# Fitting a minibinder to an OsmY domain-containing protein

The surface covered by this binder was a stretch of helices and neighbouring loops on an OsmY domain-containing protein from an unclassified Methylophilus. It offered mixed chemistry, with a tryptophan, a tyrosine and several leucines set among polar and charged side chains. The binder was a helical minibinder of 90 residues.

Target sequence: MKADLQVQEDVMKELHWEPSKNAAHIGVEVHEGIVTLSGHVDTFAQKWRAENAAKRVHGVKALAIDIHVQLLAGSERSDADIARSANNVLRWSNDLRDNSVQVMVENGWITLTGFVEWAYQKKNLGYAISNLLGVTGLSNQLKIEPKVTLKNVRDDIEQVLKRRALAELKHVSIKVNGTEVLLSGHVSSWEEREAIHHSAWNTPGVQNVINEIKVA

Starting binder: MREDSITGRVVRRLAAANGFTDPAEQAAIWDYAEQLARLARADDEAGTRRLLAEIRREGRRQGPDGMQRYPLLIIIYAELDWLLRLEAAQ

The predicted pose of the binder on its target:
Amino acid sequence: MKADLQVQEDVMKELHWEPSKNAAHIGVEVHEGIVTLSGHVDTFAQKWRAENAAKRVHGVKALAIDIHVQLLAGSERSDADIARSANNVLRWSNDLRDNSVQVMVENGWITLTGFVEWAYQKKNLGYAISNLLGVTGLSNQLKIEPKVTLKNVRDDIEQVLKRRALAELKHVSIKVNGTEVLLSGHVSSWEEREAIHHSAWNTPGVQNVINEIKVA
Amino acid sequence: MREDSITGRVVRRLAAANGFTDPAEQAAIWDYAEQLARLARADDEAGTRRLLAEIRREGRRQGPDGMQRYPLLIIIYAELDWLLRLEAAQ
């Protein structure tokens, strides 16, 4: 376990690797692995980068942020203008499903809600939003909901059956419609039927399962 | 490249802040940004969508360095679209 002084030095080194001029205005205090970042910056992007830099340091058990964003004169925008820019980020992000992400802006603070399919999408949207002019804060509340596909449902079921040394998935038909899975066909035991049912429900993104499997 | 244009100011701010310091890489970013600015001025949504899709595909083929361009150009376009529309309304 690193001593607090070593953690502090490592955090300060990581902050100086960032290109931001305002890294010199951020104070770092460490107590029992709890890192406190304090100070003032003139963009949210600077605060966001400082937070992420500290998170990369080994030995940081918890992070307290007391960094205040004070926008320079001429950098302020109305919430409506910020929302327009944020919507442009969403509109032109070609890898998002239609209407899957919503934006709310209040006093320069952006809240993202809704769904993305992959963790990198959530990360990339956070990055883009943090760099918009006039932003003072970000609450990234996006949920990661993998797309429900026939292959993913089948693969999950086959894995469960294999782990439990149950029969192969020979006589079960799987259909996927949006977030709904339809199971039909025959199995030889209730244990197999329940394992398939449970696996379908546990497949990420599934919202409903219709189980018409019969036990022969 | 016009360094004092709206496009120039946006690209300079965002490219430097995000570590794109190689002159050839900056030139590629500028070229895409100028194309996006022309499409924004023309209000050409279909053209914008096609160009951004091309940038994304090209970035995937070029590996991690090419992938870094795509998120940056999305941010650049979002700011350009707003600033250029604001300029035109005056």

Every structure here was predicted, and every effect on binding was a computed judgement of the modelled interface, with nothing measured. Each round made one or two substitutions in the running best and compared the variant with it.

## Helix 1 and the area around the target's tryptophan

Round 1 made L14K in binder helix 1, where the leucine only grazed target N131. Predicted binding was about the same, and the starting design stayed. The lysine formed a hydrogen bond to the backbone of N131, while binder E79 lost its contacts with target R77, L132 and L133. The gain and the losses may have offset each other.

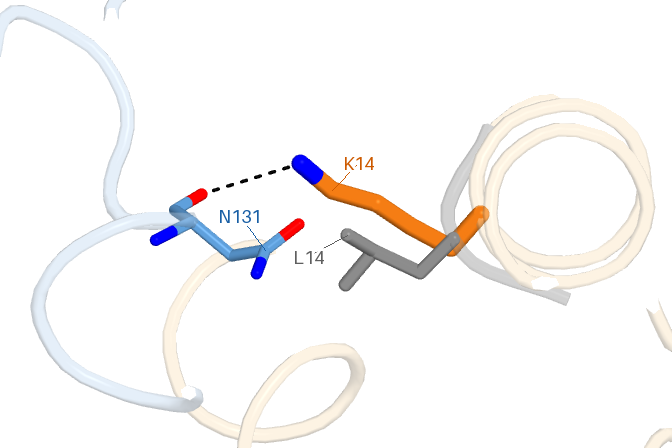
L14K beside target N131, with the old side chain in gray, the new one in orange and the target in blue. Throughout, dashed lines are the polar contacts of just the one model drawn; the discussion ignores those that don't recur across predictions.

Round 2 tried Y77M in helix 4, replacing a tyrosine that rested against target W92. The variant was predicted to bind better and became the running best. Methionine kept the W92 contact, binder R49 gained hydrogen bonds with target R91 and N94, and binder P71 reached target N124. A slimmer, flexible side chain may have let the binder settle more comfortably around the tryptophan.

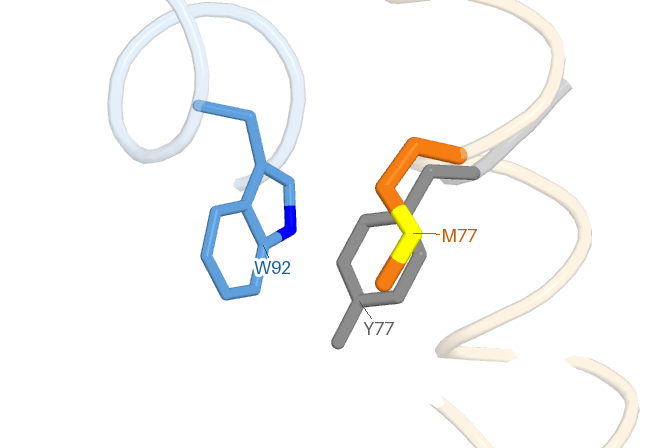
Y77M next to target W92.

Round 3 combined L14P in helix 1 with M67Q in helix 4. The leucine brushed target N131, and the methionine had no consistent partner on the target. The pair was predicted to bind far worse and was dropped. The binder could not be placed reliably. Proline lacks the backbone NH that holds a helix together, so damage to helix 1 was plausible, although neither substitution was tested alone.

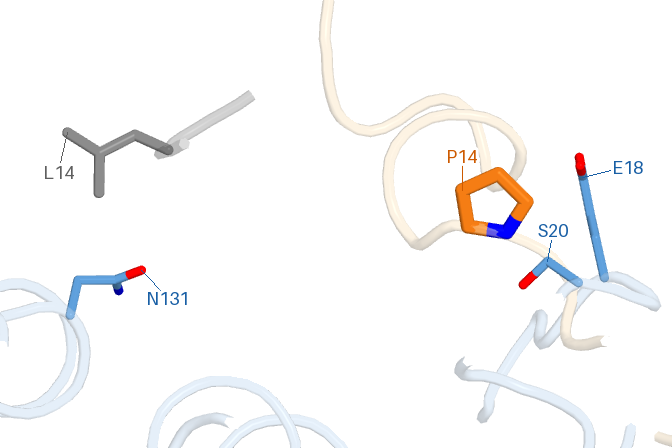
L14P laid onto the earlier design's pose, with target E18, S20 and N131.

In round 4, T48S removed a methyl group from a helix 3 residue that lay against target W92. Predicted binding hardly moved, so the running best kept its threonine. Serine still touched W92, which suggested that the methyl added little.

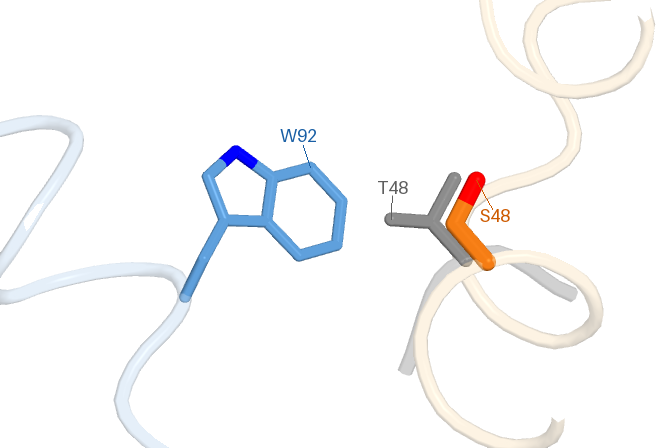
T48S alongside target W92.

Round 5 made Y70I in helix 4, where the tyrosine hydrogen-bonded to the backbone of target N94. This design was predicted to bind better, and Y70I was carried forward with Y77M.

Isoleucine made no lasting target contact, but the binder shifted. Its R56 gained a hydrogen bond to the backbone of target W92, and its E79 gained one to target S85 along with packing against L133. Some contacts disappeared, including a salt bridge from binder D81 to target R91. The benefit probably came from the new seating of the binder as a whole.

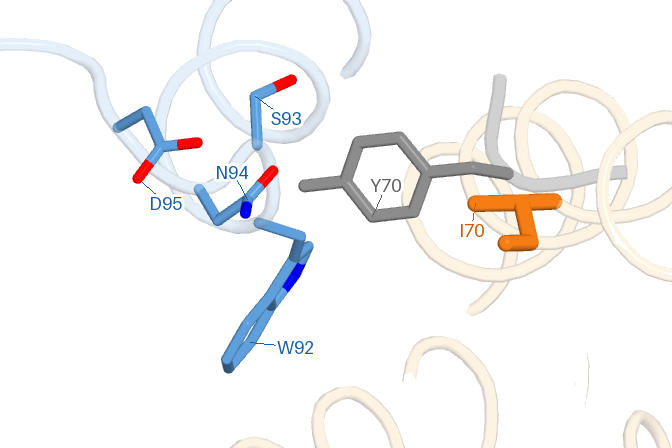
Y70I with target W92, S93, N94 and D95.

## Helix 4 beside the target's arginine and leucines

Round 6 paired A17R with E79F. In helix 1, the backbone of A17 hydrogen-bonded to target R49. In helix 4, E79 formed a salt bridge with target R77, hydrogen-bonded to S85 and the L133 backbone, and lay against L132 and L133. Binding was predicted to be far worse, and neither substitution was kept. No dependable pose emerged. Phenylalanine could not have reproduced the glutamate's polar bonds, but the bulky new arginine may also have contributed.

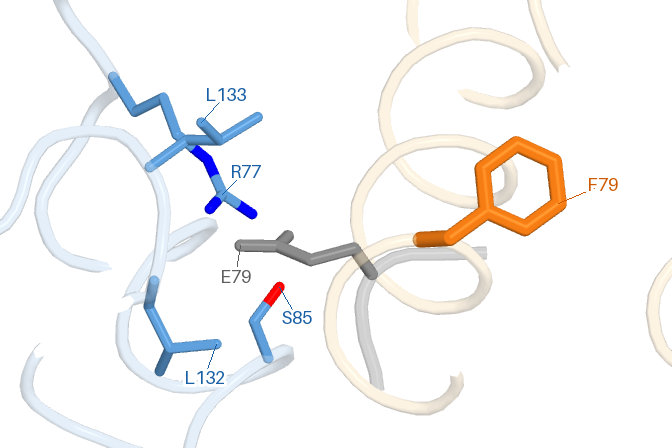
E79F overlaid on the earlier design's pose, among target R77, S85, L132 and L133.

Round 7 changed only that glutamate, the partner of target R77, S85, L132 and L133, with E79K. The variant was predicted to bind far worse and was set aside. Its position on the target was uncertain, leaving no new contacts to read. The likely trouble was a positive charge near R77, on a side chain unable to accept the hydrogen bonds that glutamate could.

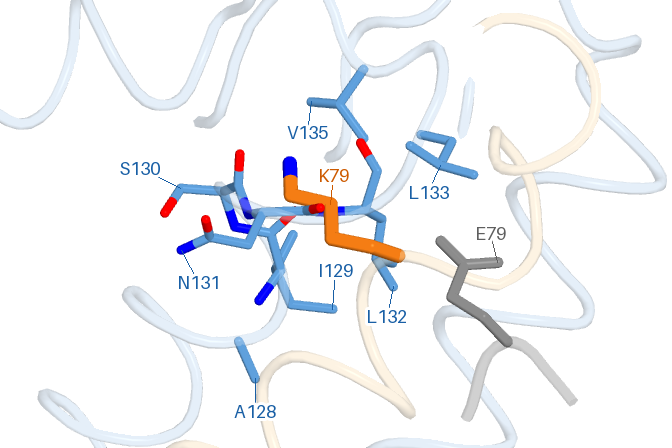
E79K on the earlier design's pose, with target residues including N131, L132 and L133.

## Helices 3 and 4 along the tryptophan's helix

Round 8 made T48I/R56L, both in helix 3. The threonine touched target W92, while the arginine hydrogen-bonded to the W92 backbone and both bonded to and leaned on target N94. The pair was predicted to bind worse, so the running best stood. Isoleucine still met W92, whereas leucine found no regular partner. Extra bulk beside the tryptophan, the lost hydrogen bonds, or the combination could have been responsible.

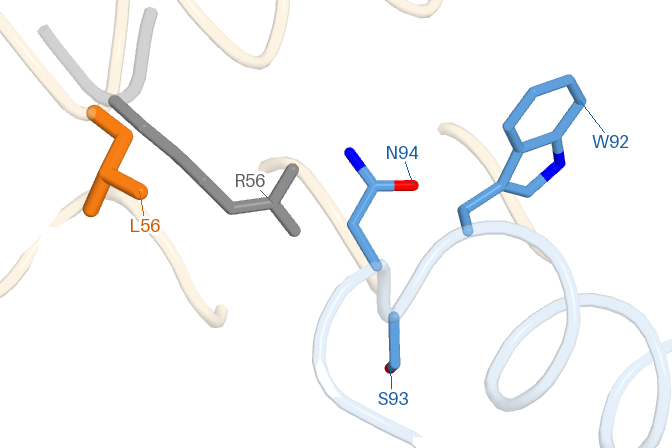
R56L near target W92, S93 and N94.

Round 9 tested E45S in helix 3, where glutamate formed a salt bridge with target R91 and touched W92. This variant was predicted to bind far worse and was discarded. Serine no longer engaged the target, binder T48 lost W92, and binder R49 lost its bond to the R91 backbone. Helix 4 picked up contacts with target R84, N88 and W92, apparently without compensating. The salt bridge probably helped hold helix 3 in place.

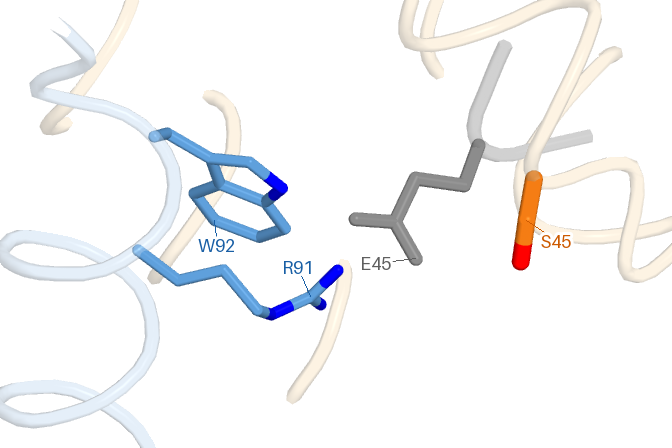
E45S facing target R91 and W92.

Round 10 brought back T48S, this time with D81P in helix 4. Binder T48 lay against target W92, and binder D81 by then had no stable target contact. The combination was predicted to bind better, and both substitutions entered the running best.

Serine stayed against W92, and proline just brushed target N88. In helix 1, R13 gained a salt bridge with target D42 and packing against L72, while binder A17 met target Q46. Binder R49 lost its bond to the target's R91 backbone, and binder I74 left W92. Since T48S alone had been neutral in an earlier design, proline may have helped by adjusting the shape of helix 4, though it was never tested separately.

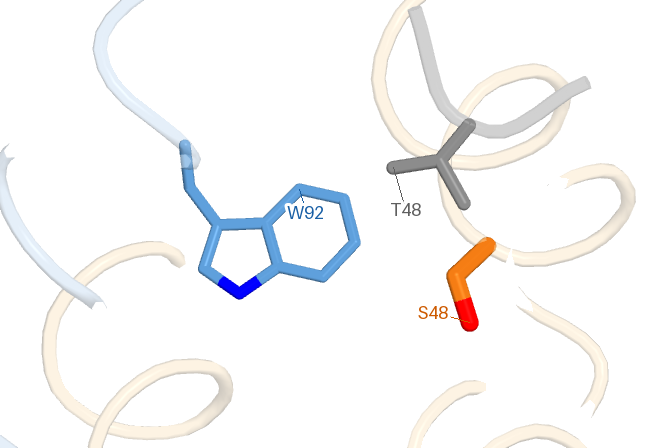
T48S, from the T48S/D81P pair, beside target W92.

Round 11 introduced R56H, replacing the helix 3 arginine that bonded to the backbone of target W92 and rested on N94. The variant was predicted to bind about as well and was not adopted. Histidine made no persistent contact and binder L52 slipped off W92, but binder R49 regained its bond to the backbone of target R91, perhaps balancing the losses.

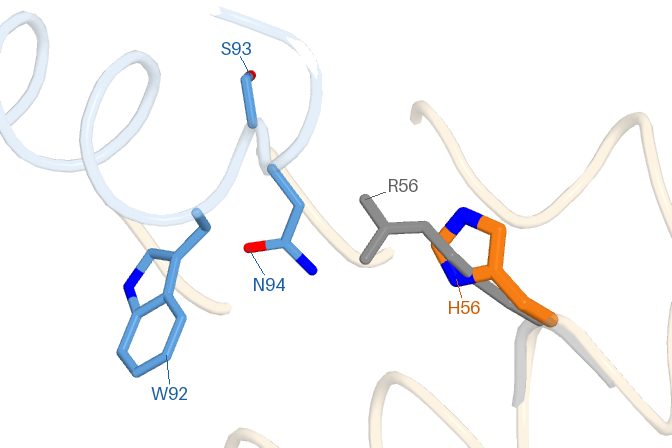
R56H with target W92, S93 and N94.

## The outer end of helix 4 and the flank of helix 3

Round 12 made R49Y/W82D. Binder R49, in helix 3, touched target W92 and sat near the similarly charged R91. Binder W82, in helix 4, spread across target A73, R77, D81 and L133 and hydrogen-bonded to that aspartate. Predicted binding was far worse, and the pair was rejected.

Tyrosine kept the W92 contact and bonded to the R91 backbone. The new aspartate formed salt bridges with target R77 and R84 but lay near the negative target D81, and helix 1 lost contacts through V10 and R13. Exposed salt bridges were probably a poor exchange for a broad aromatic surface, although R49Y could have shared the blame.

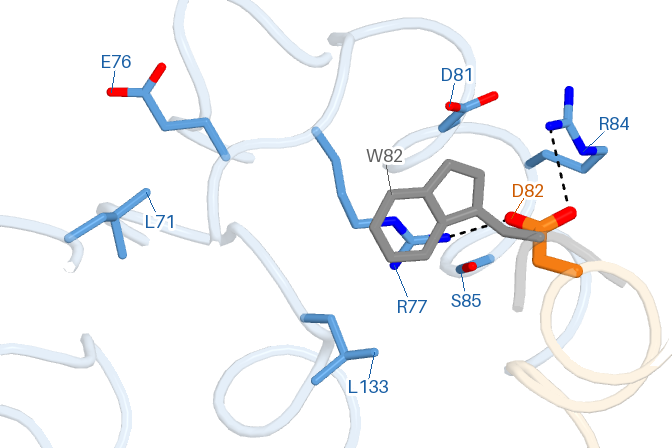
W82D among target residues including R77, D81, R84 and L133.

Round 13 tried E79Y/R85A in helix 4. E79 still joined target R77, S85, L132 and L133, while binder R85 formed a salt bridge with target D81 and lay near target R84. The design was predicted to bind far worse and went no further. It had no trustworthy pose. Every variant that replaced E79 had fared this way, which pointed to the tyrosine without clearing R85A.

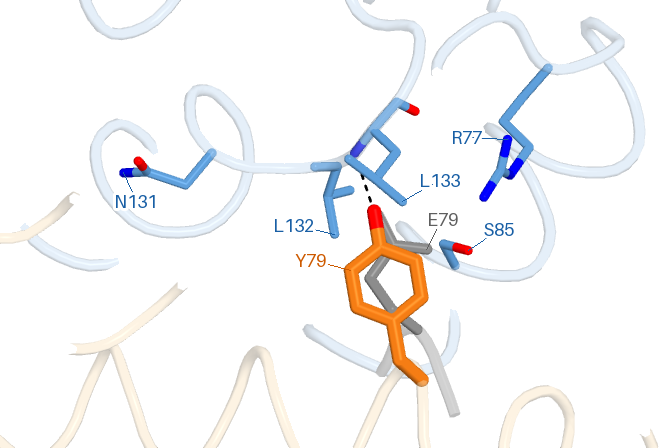
E79Y laid onto the earlier design's pose, with target R77, S85, N131, L132 and L133.

In round 14, R56V put a short, branched side chain where arginine had reached target N94 and the W92 backbone. There was little change in predicted binding, and arginine stayed. Valine did not engage the target and binder L52 lost W92, while binder R49 bonded to target N94 and the R91 backbone. That other arginine may have taken over part of the job.

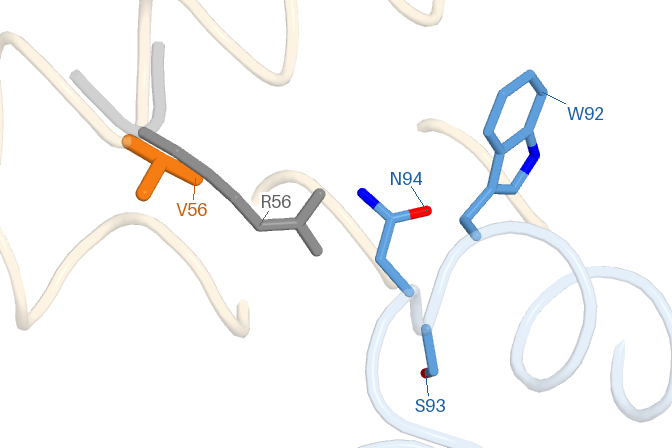
R56V beside target W92, S93 and N94.

## The centre and edges of the interface

Round 15 made A78R in helix 4. The alanine nestled against target N88 and V89, with its backbone hydrogen-bonded to S85 and N88. The variant was predicted to bind far worse, so alanine remained. No convincing placement was found, most likely because a long, charged side chain could not fit where the binder and target helices came so close.

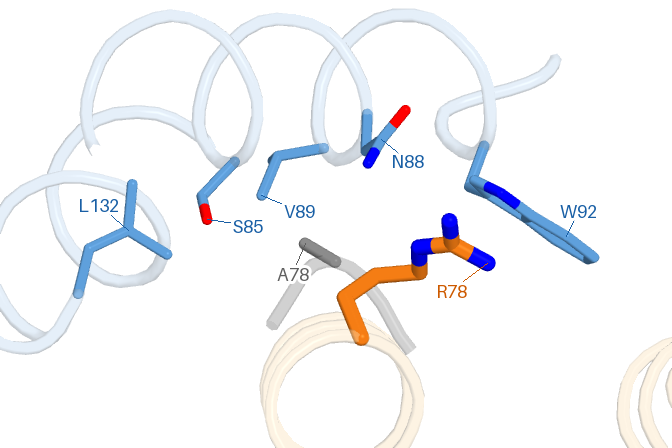
A78R overlaid on the earlier design's pose, with target S85, N88, V89, W92 and L132.

Round 16 combined A17S in helix 1 with P71Q in helix 4. The alanine touched target Q46 and bonded through its backbone to target R49, and the proline lay against target Y127. Predicted binding was essentially level, and neither substitution was retained. Serine preserved both of alanine's contacts, glutamine touched target N124 as well as Y127, and binder R49 bonded to the target's R91 backbone. Both sites seemed to have room for these polar replacements.

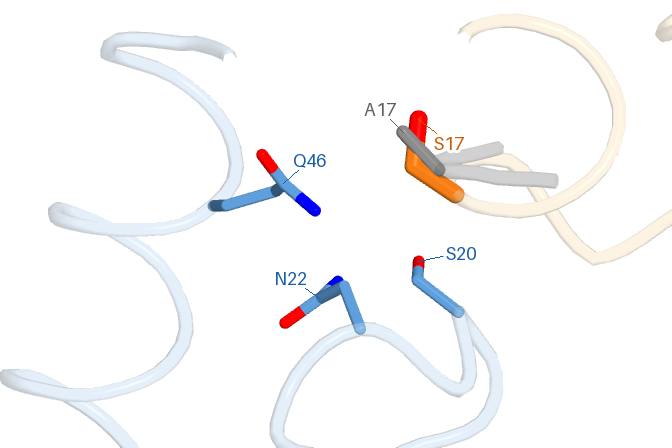
A17S near target S20, N22 and Q46.

Round 17 tested R56Y, again replacing the arginine that contacted target N94 and the W92 backbone. It was predicted to bind about the same, leaving the running best unchanged. Tyrosine found no steady partner, binder L52 lost W92, and binder R49 recovered its bond to the backbone of target R91. With histidine, valine and tyrosine all tolerated here, T48I became the likelier culprit in round 8, though that round used an earlier design.

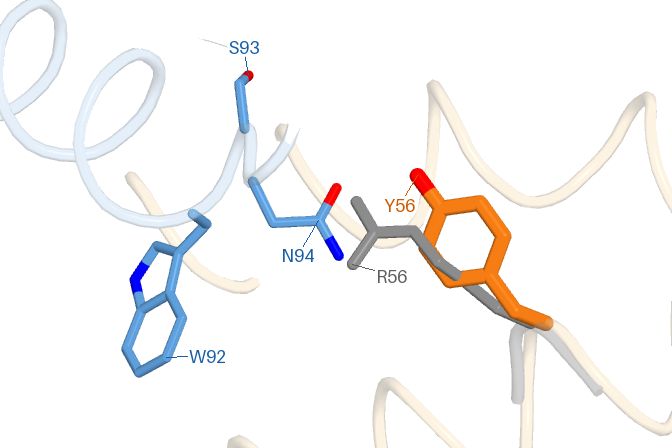
R56Y alongside target W92, S93 and N94.

## The whole interface

The best design overall came from round 10 and carried T48S/Y70I/Y77M/D81P. It was predicted to bind far better than the start, and its interface was modelled with confidence.

Final binder: MREDSITGRVVRRLAAANGFTDPAEQAAIWDYAEQLARLARADDEAGSRRLLAEIRREGRRQGPDGMQRIPLLIIIMAELPWLLRLEAAQ

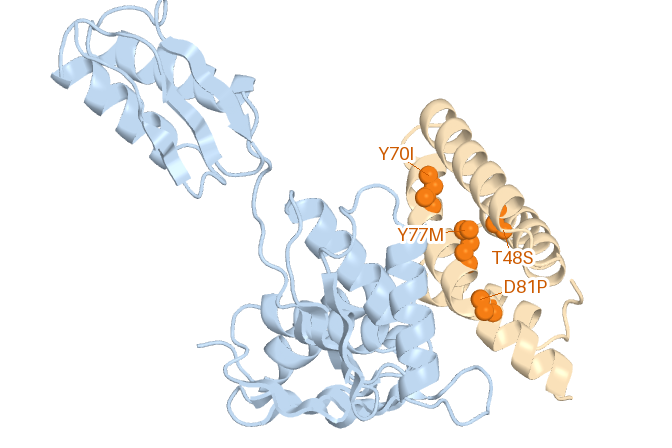
The final complex, with the target in pale blue, the binder in pale orange and the side chains that differ from the start as orange spheres.

The predictions favored a binder anchored through helix 4, with a small alanine at 78 against target N88 and V89, a glutamate at 79 facing target R77 and S85, and probably a broad tryptophan at 82. On helix 3, they favored a glutamate at 45 to pair with target R91. Around target W92, methionine was preferred to tyrosine at binder position 77, and a small residue sufficed at 48.

Positions with little direct contact mattered too, since the predictions preferred isoleucine to tyrosine at 70 and favored proline at 81 in company with serine at 48. Position 56 accepted varied side chains. The computed results argued against bulk at 78, a positive or aromatic residue at 79 and removal of the acid at 45. Less firmly, because they came from paired substitutions, they also argued against proline at 14, isoleucine at 48 and aspartate at 82.